Engineer: The target is an ABC transporter from Sharpea azabuensis, possibly a single domain of it: MARFDGTVLENICLWNSPDQNLIPSVLEDSGLKDINHIFSDGLDTMICEGGKNLSGSQKQRIAIARALYAKKAILVH

The starting nanobody, numbered sequentially like the target, is: QVQLQESGGGLVQAGGSLRLSCAVSGITLSRRLMYWYRQAPGKQRELVAIIYSLGDIKYADSAKGRFTISRDNTKNTVYLQMDNLKPEDTAVYYCNAWKGLSEYWGQGTQVTVSS

Backbone model:
């Protein structure tokens, strides 16, 4: 896992650019629709120390979002 | 209000260099995810370089070894230094930033590399 340090947005998109049309559906499908209630600064929330301060549920939802985003980003290319 | 303004494009001979600037207002660039893209005529827009919120950098294969992205937080500006330019680098270059779900683009700057 290369991208635990950085924003939530960066951890979801990794090497793919963010896409305003894809991100809302990825958040919904990964259980992050209420991102601002799940993370203090929503997508801009900084994750430090390899995600040490994240709950298991938060880590799992980010992992799901990451996988979904990678799949959807490939389909739009 | 967030605004991005690219500059530094122009006509250059193959093998030459250009430095593009992306001046940003309305948000600070420190700890901000920023991109450079380019779009050649008749082609899809493609990623060139990324500078991540904590300073990590990634390049597209076409840019590796020739292009350098950097950030000057005191000037609120992102740069793309382009060396050893080739005709295939001819494109409009755009910078891009994100704040939450909001995506911001500049108007682009034309780079033309003659053989």
């Amino acid at each position: 896992m290369a991208r635990f340090d950085g924003t939530v947005l960066e951890n979801i998109c990794l090497w793919n650019s963010p896409d305003q049309n894809l991100i809302p559906s990825v958040l919904e499908d990964s259980g992050l629709k209420d991102i601002n209630h799940i993370f203090s600064d929503g997508l801009d929330t900084m994750i430090c120390e390899g995600g040490k301060n994240l709950s298991g549920s938060q880590k799992q939802r980010i992992a799901i979002a990451r996988a979904l985003y990678a799949k959807k980003a490939i389909l739009v290319h | 209000q967030v605004q991005l303004q690219e500059s530094g494009g122009g006509l250059v001979q193959a093998g030459g260099s250009l430095r593009l600037s992306c001046a940003v207002s309305g948000i600070t660039l420190s700890r901000r995810l920023m991109y450079w893209y380019r779009q050649a005529p008749g082609k899809q827009r493609e990623l060139v370089a990324i500078i991540y919120s904590l300073g990590d950098i990634k390049y597209a294969d076409s840019a590796k070894g020739r292009f350098t992205i950097s950030r000057d937080n005191t000037k609120n500006t992102v740069y793309l230094q382009m060396d050893n330019l080739k005709p295939e680098d001819t494109a409009v270059y755009y910078c891009n930033a994100w704040k939450g779900l909001s995506e911001y683009w500049g108007q682009g700057t034309q780079v033309t590399v003659s053989s």

Analyst: All structures and outcomes here are computed predictions rather than measurements.

Engineer: True or false: with lysine in place of the binder's Gly100, the variant is predicted to bind less tightly than the starting design.

Analyst: True, less tightly. Gly100, in CDR3, makes a backbone hydrogen bond to the target's Asp44. With lysine, the model finds no reliable docking arrangement. The loop may need glycine's small size or flexibility.

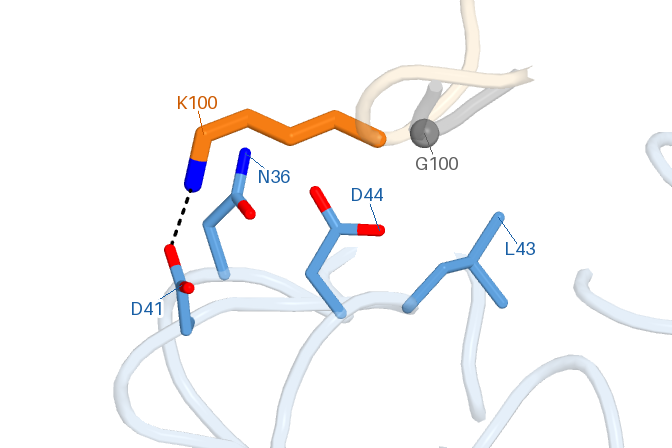
Lysine in place of Gly100 near target Asp41, Leu43 and Asp44, with the old side chain gray, the new one orange and target residues blue. These views use one predicted model apiece and draw its polar contacts as dashes; the text follows the consensus of the predictions, so the two can differ.

Engineer: Could you check whether phenylalanine in place of Tyr52 gives the target a stronger predicted partner?

Analyst: No, an equivalent one. Both rings at this CDR2 position lie against the target's Glu10 and Trp15. Removing the hydroxyl loses a hydrogen bond to the backbone of target Leu14, which apparently contributes little.

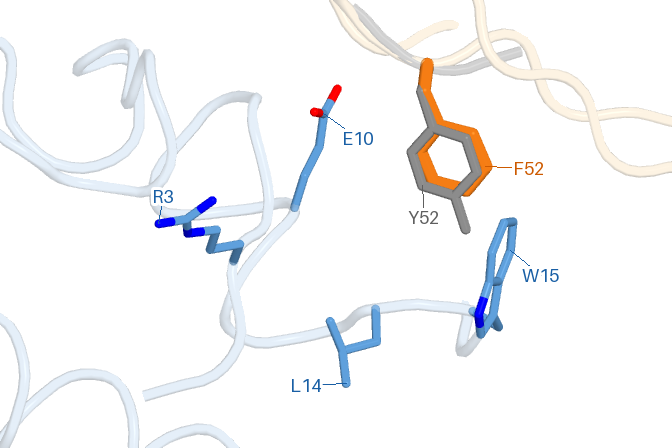
Phenylalanine in place of Tyr52, with target Glu10, Leu14 and Trp15.

Engineer: Should I expect tyrosine in place of Arg32 to boost binding?

Analyst: No, expect little change. Arg32, in CDR1, only grazes the target's Asp44. Tyrosine rests against it more fully, but binder Arg31 loses target Met46 and binder Trp98 loses target Ile23, so the effects may cancel.

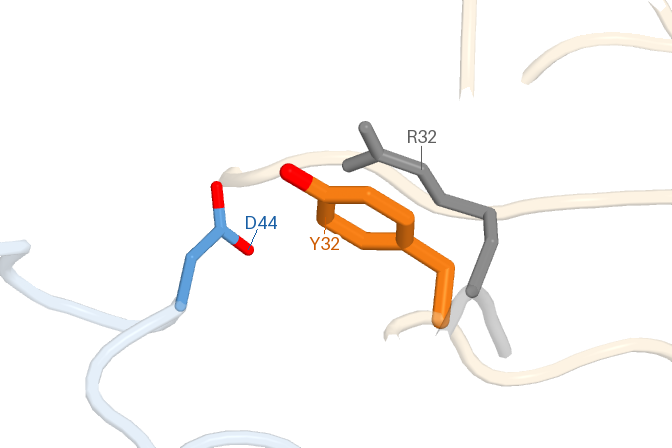
Tyrosine in place of Arg32, with target Asp44.

Engineer: Can phenylalanine in place of Tyr35 be regarded as beneficial for engaging the target?

Analyst: Yes, it is predicted to be beneficial, and it becomes the running best. Either ring at this CDR1 position meets the target's Ser17 and Pro18. Elsewhere, binder Asp56 gains contact with target Trp15 and binder Lys58 hydrogen-bonds to that residue's backbone, while Trp98 loses target Asp19. Tyrosine's hydroxyl may be costly to shield from water without a partner.

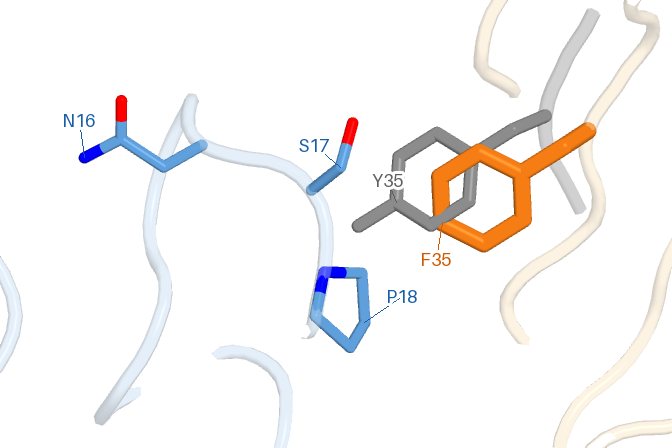
Phenylalanine in place of Tyr35, with target Asn16, Ser17 and Pro18.

Engineer: Keeping Phe35, do lysine in place of Ile50 and proline in place of Glu103 together weaken or strengthen binding?

Analyst: They strengthen predicted binding, and both join the running best. In CDR2, Ile50 hardly reaches the target's Trp15, whereas lysine's long chain and amino group allow a hydrogen bond to its backbone. In CDR3, Glu103 only brushes target Gln20, while proline settles against it. Phe35 loses Ser17, and the newly gained Asp56 and Lys58 interactions lapse. This variant alone cannot divide the credit between the changes.

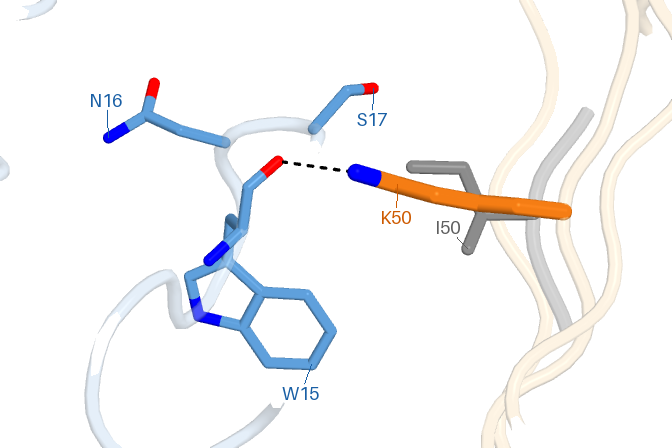
Lysine in place of Ile50, with target Trp15, Asn16 and Ser17.

Engineer: True or false: putting tyrosine back in place of Phe35 gives looser predicted binding than the running best.

Analyst: True, it is looser. Both rings touch the target's Pro18, so the contacts don't explain the difference. The result agrees with the earlier comparison, suggesting that a hydroxyl is unwelcome here.

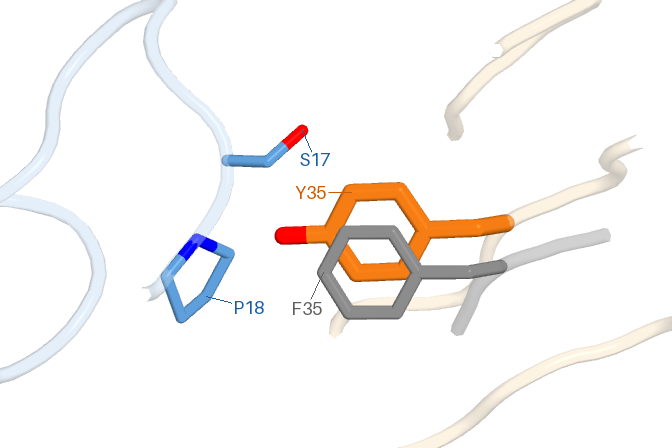
Tyrosine in place of Phe35, with target Ser17 and Pro18.

Engineer: Does glutamate in place of Asp56 give the target a stronger partner?

Analyst: No, the prediction is an equivalent one. Asp56, in CDR2, now has no lasting contact with the target. The longer glutamate reaches target Trp15, but an acidic side chain touching that residue seems to add little.

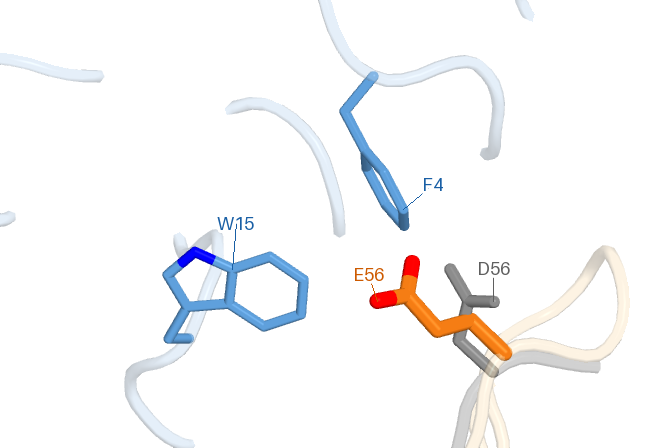
Glutamate in place of Asp56, with target Phe4 and Trp15.

Engineer: Should I expect a boost from combining phenylalanine in place of Tyr52 with lysine in place of Gly100?

Analyst: No, expect a decline. Phe52 touches the target's Glu10, Leu14 and Trp15 but cannot hydrogen-bond to Leu14. Lys100 keeps the backbone bond to target Asp44 and adds a salt bridge to Asp41, while binder Lys50 gains contact with Trp15 and a bond to Asn16's backbone. Those gains don't explain a decline. The earlier single changes point to Lys100 as the likelier cause, salt bridge notwithstanding.

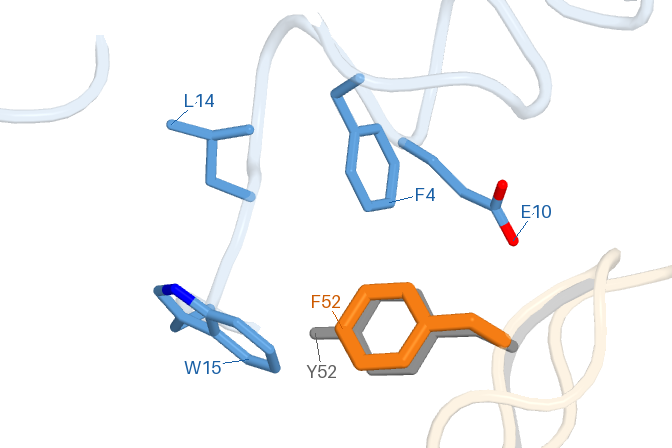
Phenylalanine in place of Tyr52, with target Phe4, Glu10, Leu14 and Trp15.

Engineer: Can tyrosine in place of Phe35, together with lysine in place of Gly100, be regarded as beneficial?

Analyst: No, the pair is predicted to be highly detrimental. In the running best, Phe35 meets the target's Pro18 and Gly100 bonds to its Asp44. The variant has no dependable modelled placement, so new contacts can't be read. Each change is unfavorable alone, and their costs plausibly accumulate.

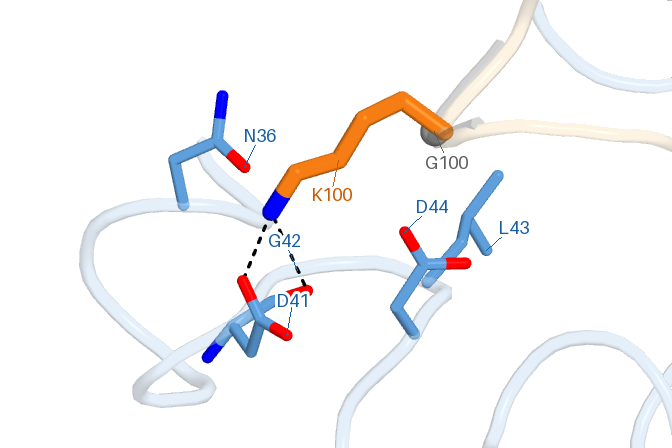
Lysine in place of Gly100, with target Asn36, Asp41, Gly42, Leu43 and Asp44.

Engineer: Does tyrosine in place of Phe35, paired with glutamate in place of Asp56, weaken or strengthen binding?

Analyst: It weakens predicted binding. Tyr35 retains the contact with target Pro18, and Glu56 again reaches target Trp15. Since glutamate alone is neutral and tyrosine alone is unfavorable, the restored hydroxyl is probably responsible.

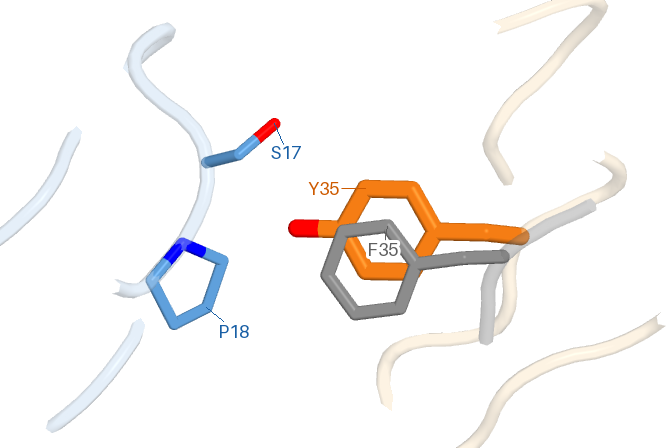
Tyrosine in place of Phe35, with target Ser17 and Pro18.

Engineer: True or false: the variant with lysine in place of Ser53 is predicted to bind less tightly than the running best.

Analyst: True, far less tightly. Ser53, in CDR2, hydrogen-bonds to the target's Glu10 through both its backbone and its hydroxyl. With lysine, the model cannot settle on how the proteins meet. A positive charge might seem to suit glutamate, but this close fit probably requires a short side chain.

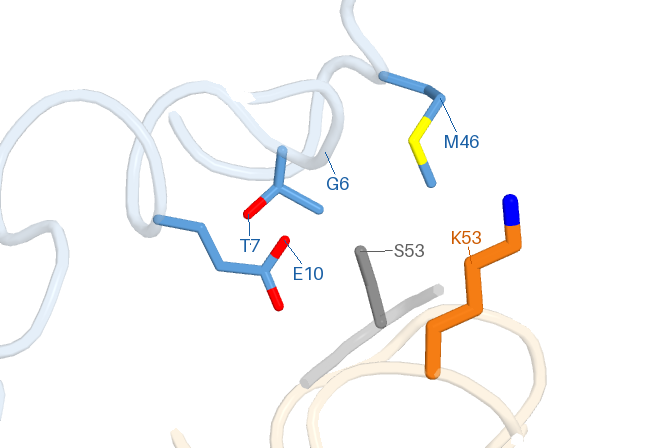
Lysine in place of Ser53, overlaid on the earlier design's pose, with target Gly6, Thr7, Glu10 and Met46.

Engineer: Could you check whether isoleucine in place of Phe35 gives the target a stronger partner?

Analyst: Yes, a stronger one is predicted, and it becomes the running best. Isoleucine keeps the nonpolar contact with the target's Pro18. Binder Lys50 gains a hydrogen bond to target Ser17, though binder Leu101 loses target Ile23. The smaller side chain may leave Lys50 more room, and a ring appears unnecessary.

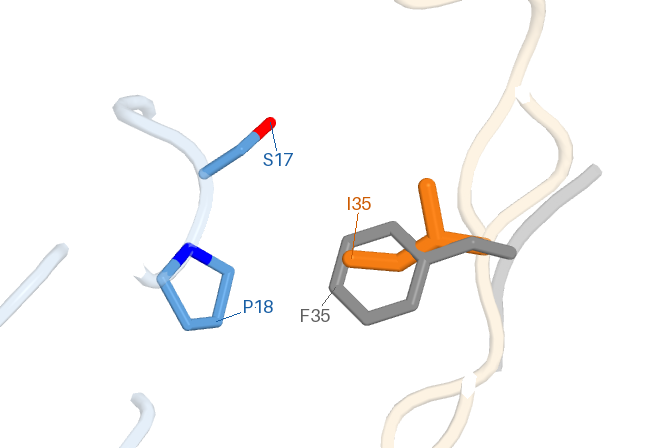
Isoleucine in place of Phe35, with target Ser17 and Pro18.

Engineer: Should I expect leucine in place of Ile35, plus arginine in place of Lys58, to boost binding?

Analyst: No, expect about the same. Leucine only skims the target's Ser17 and Pro18, whereas isoleucine sits against Pro18. In the running best, CDR2's Lys58 lies along target Trp15 and again hydrogen-bonds to its backbone; arginine keeps the contact without the bond. These conservative changes seem tolerated together, though their separate effects are unknown.

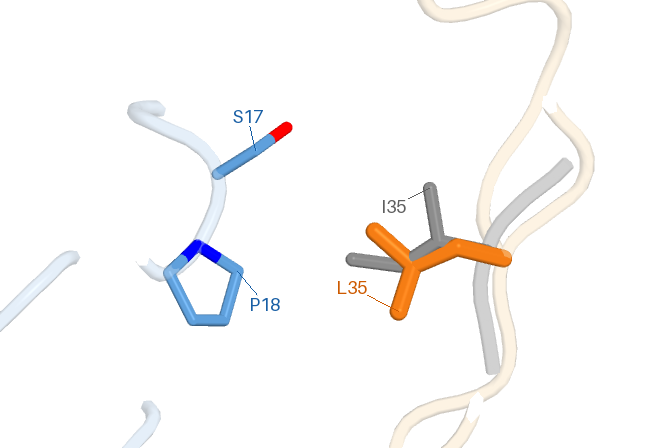
Leucine in place of Ile35, with target Ser17 and Pro18.

Engineer: Can aspartate in place of Tyr52 be regarded as beneficial?

Analyst: No, it is predicted to be severely detrimental. Tyr52 now nestles against the target's Phe4, Glu10 and Trp15 and bonds to Leu14's backbone. Aspartate trades this for a salt bridge to target Arg3, while bringing negative charge close to Glu10. Binder Lys50 also loses its bonds to Trp15 and Ser17, and binder Leu54 loses target Met46. Lost ring contacts and charge repulsion probably both contribute.

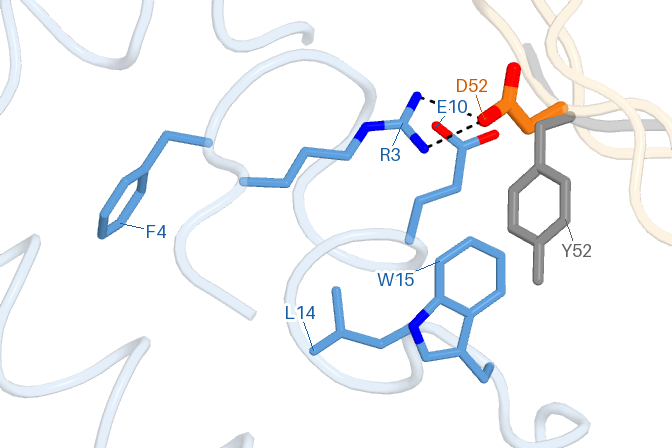
Aspartate in place of Tyr52, with target Arg3, Phe4, Glu10, Leu14 and Trp15.

Engineer: Does isoleucine in place of Tyr52 weaken or strengthen binding?

Analyst: It greatly weakens predicted binding. Of tyrosine's target partners, isoleucine retains only Glu10. Lys50 gains a bond to Leu14's backbone but loses Ser17, and Leu101 regains Ile23. Since phenylalanine alone is tolerated in the starting design, this position seems to need a broad aromatic ring, beyond simply being nonpolar.

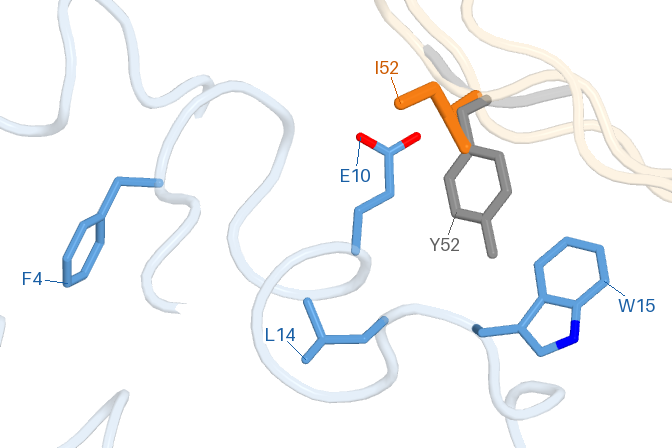
Isoleucine in place of Tyr52, with target Phe4, Glu10, Leu14 and Trp15.

Engineer: True or false: with valine in place of Lys50, predicted binding is less tight than in the running best.

Analyst: True, less tight. Lys50 hydrogen-bonds to the target's Ser17 and to the backbone of Trp15 and Asn16. Valine, short and nonpolar, keeps no regular contact. Leu54 also loses Met46, while Leu101 regains Ile23. This supports a contribution from Lys50 itself, leaving that of Pro103 unresolved.

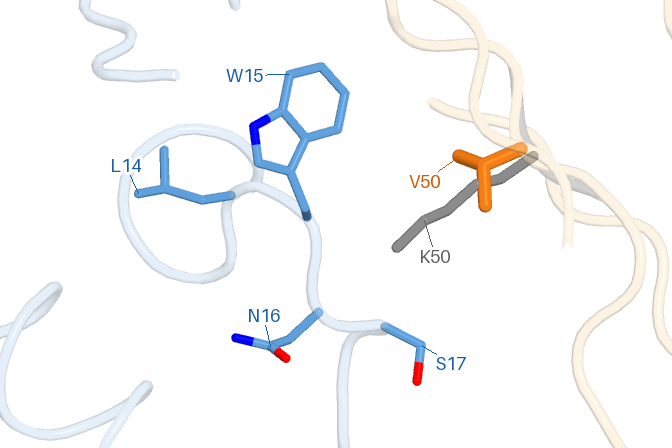
Valine in place of Lys50, with target Leu14, Trp15, Asn16 and Ser17.

Engineer: Does tryptophan in place of Lys58 give the target a stronger partner?

Analyst: No, a weaker one is predicted. Tryptophan lies against the target's Trp15 but loses lysine's bond to its backbone. Binder Leu47 picks up Ser17 and Leu101 regains Ile23, yet Ile35 loses Pro18 and Lys50 loses Ser17. The arginine variant also lacks that backbone bond without a decline, so disturbance from the bulky ring is the likelier explanation.

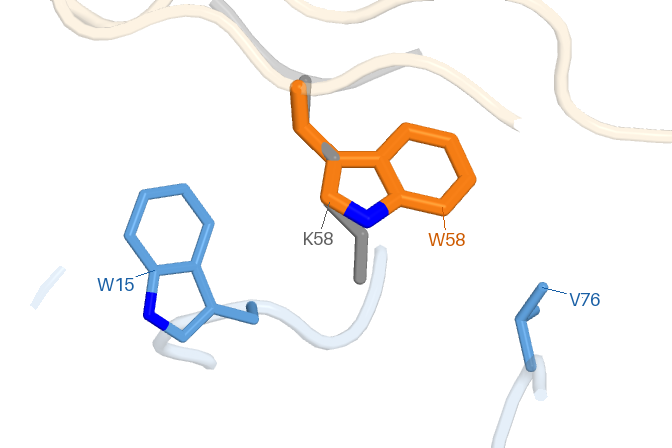
Tryptophan in place of Lys58, with target Trp15 and Val76.

Engineer: Which design is best overall?

Analyst: The one with isoleucine in place of the original Tyr35, lysine in place of Ile50 and proline in place of Glu103. It is predicted to bind far better than the start, with moderate confidence in the modelled interface. Its sequence is: QVQLQESGGGLVQAGGSLRLSCAVSGITLSRRLMIWYRQAPGKQRELVAKIYSLGDIKYADSAKGRFTISRDNTKNTVYLQMDNLKPEDTAVYYCNAWKGLSPYWGQGTQVTVSS

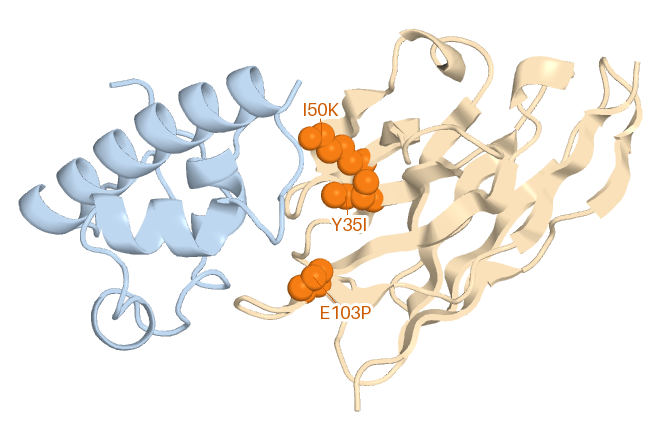
The whole final complex, with the target pale blue, the binder pale orange and side chains that differ from the start as orange spheres.

Engineer: What does this target want from a binder?

Analyst: The predictions favor an aromatic ring at binder position 52, against target Phe4, Glu10 and Trp15, and a small serine at 53 to hydrogen-bond with Glu10. Along the target's loop from Trp15 to Pro18, they favor lysine at 50 as a long hydrogen-bond donor, a compact nonpolar residue such as isoleucine at 35, and a flexible, positively charged side chain at 58. Glycine is preferred over lysine at 100, beside target Asp44.

The modelled interface also rests on binder Trp98 against target Leu9, Ile23 and Pro18 through Gln20, with support from Arg31, Leu33, Leu54, Leu101 and Pro103, though none of these is varied alone.

The predictions disfavor tyrosine at 35, valine at 50, losing the ring at 52, lysine at 53 or 100, and tryptophan at 58. Even a new salt bridge appears to be a poor trade when it comes at the expense of a close fit.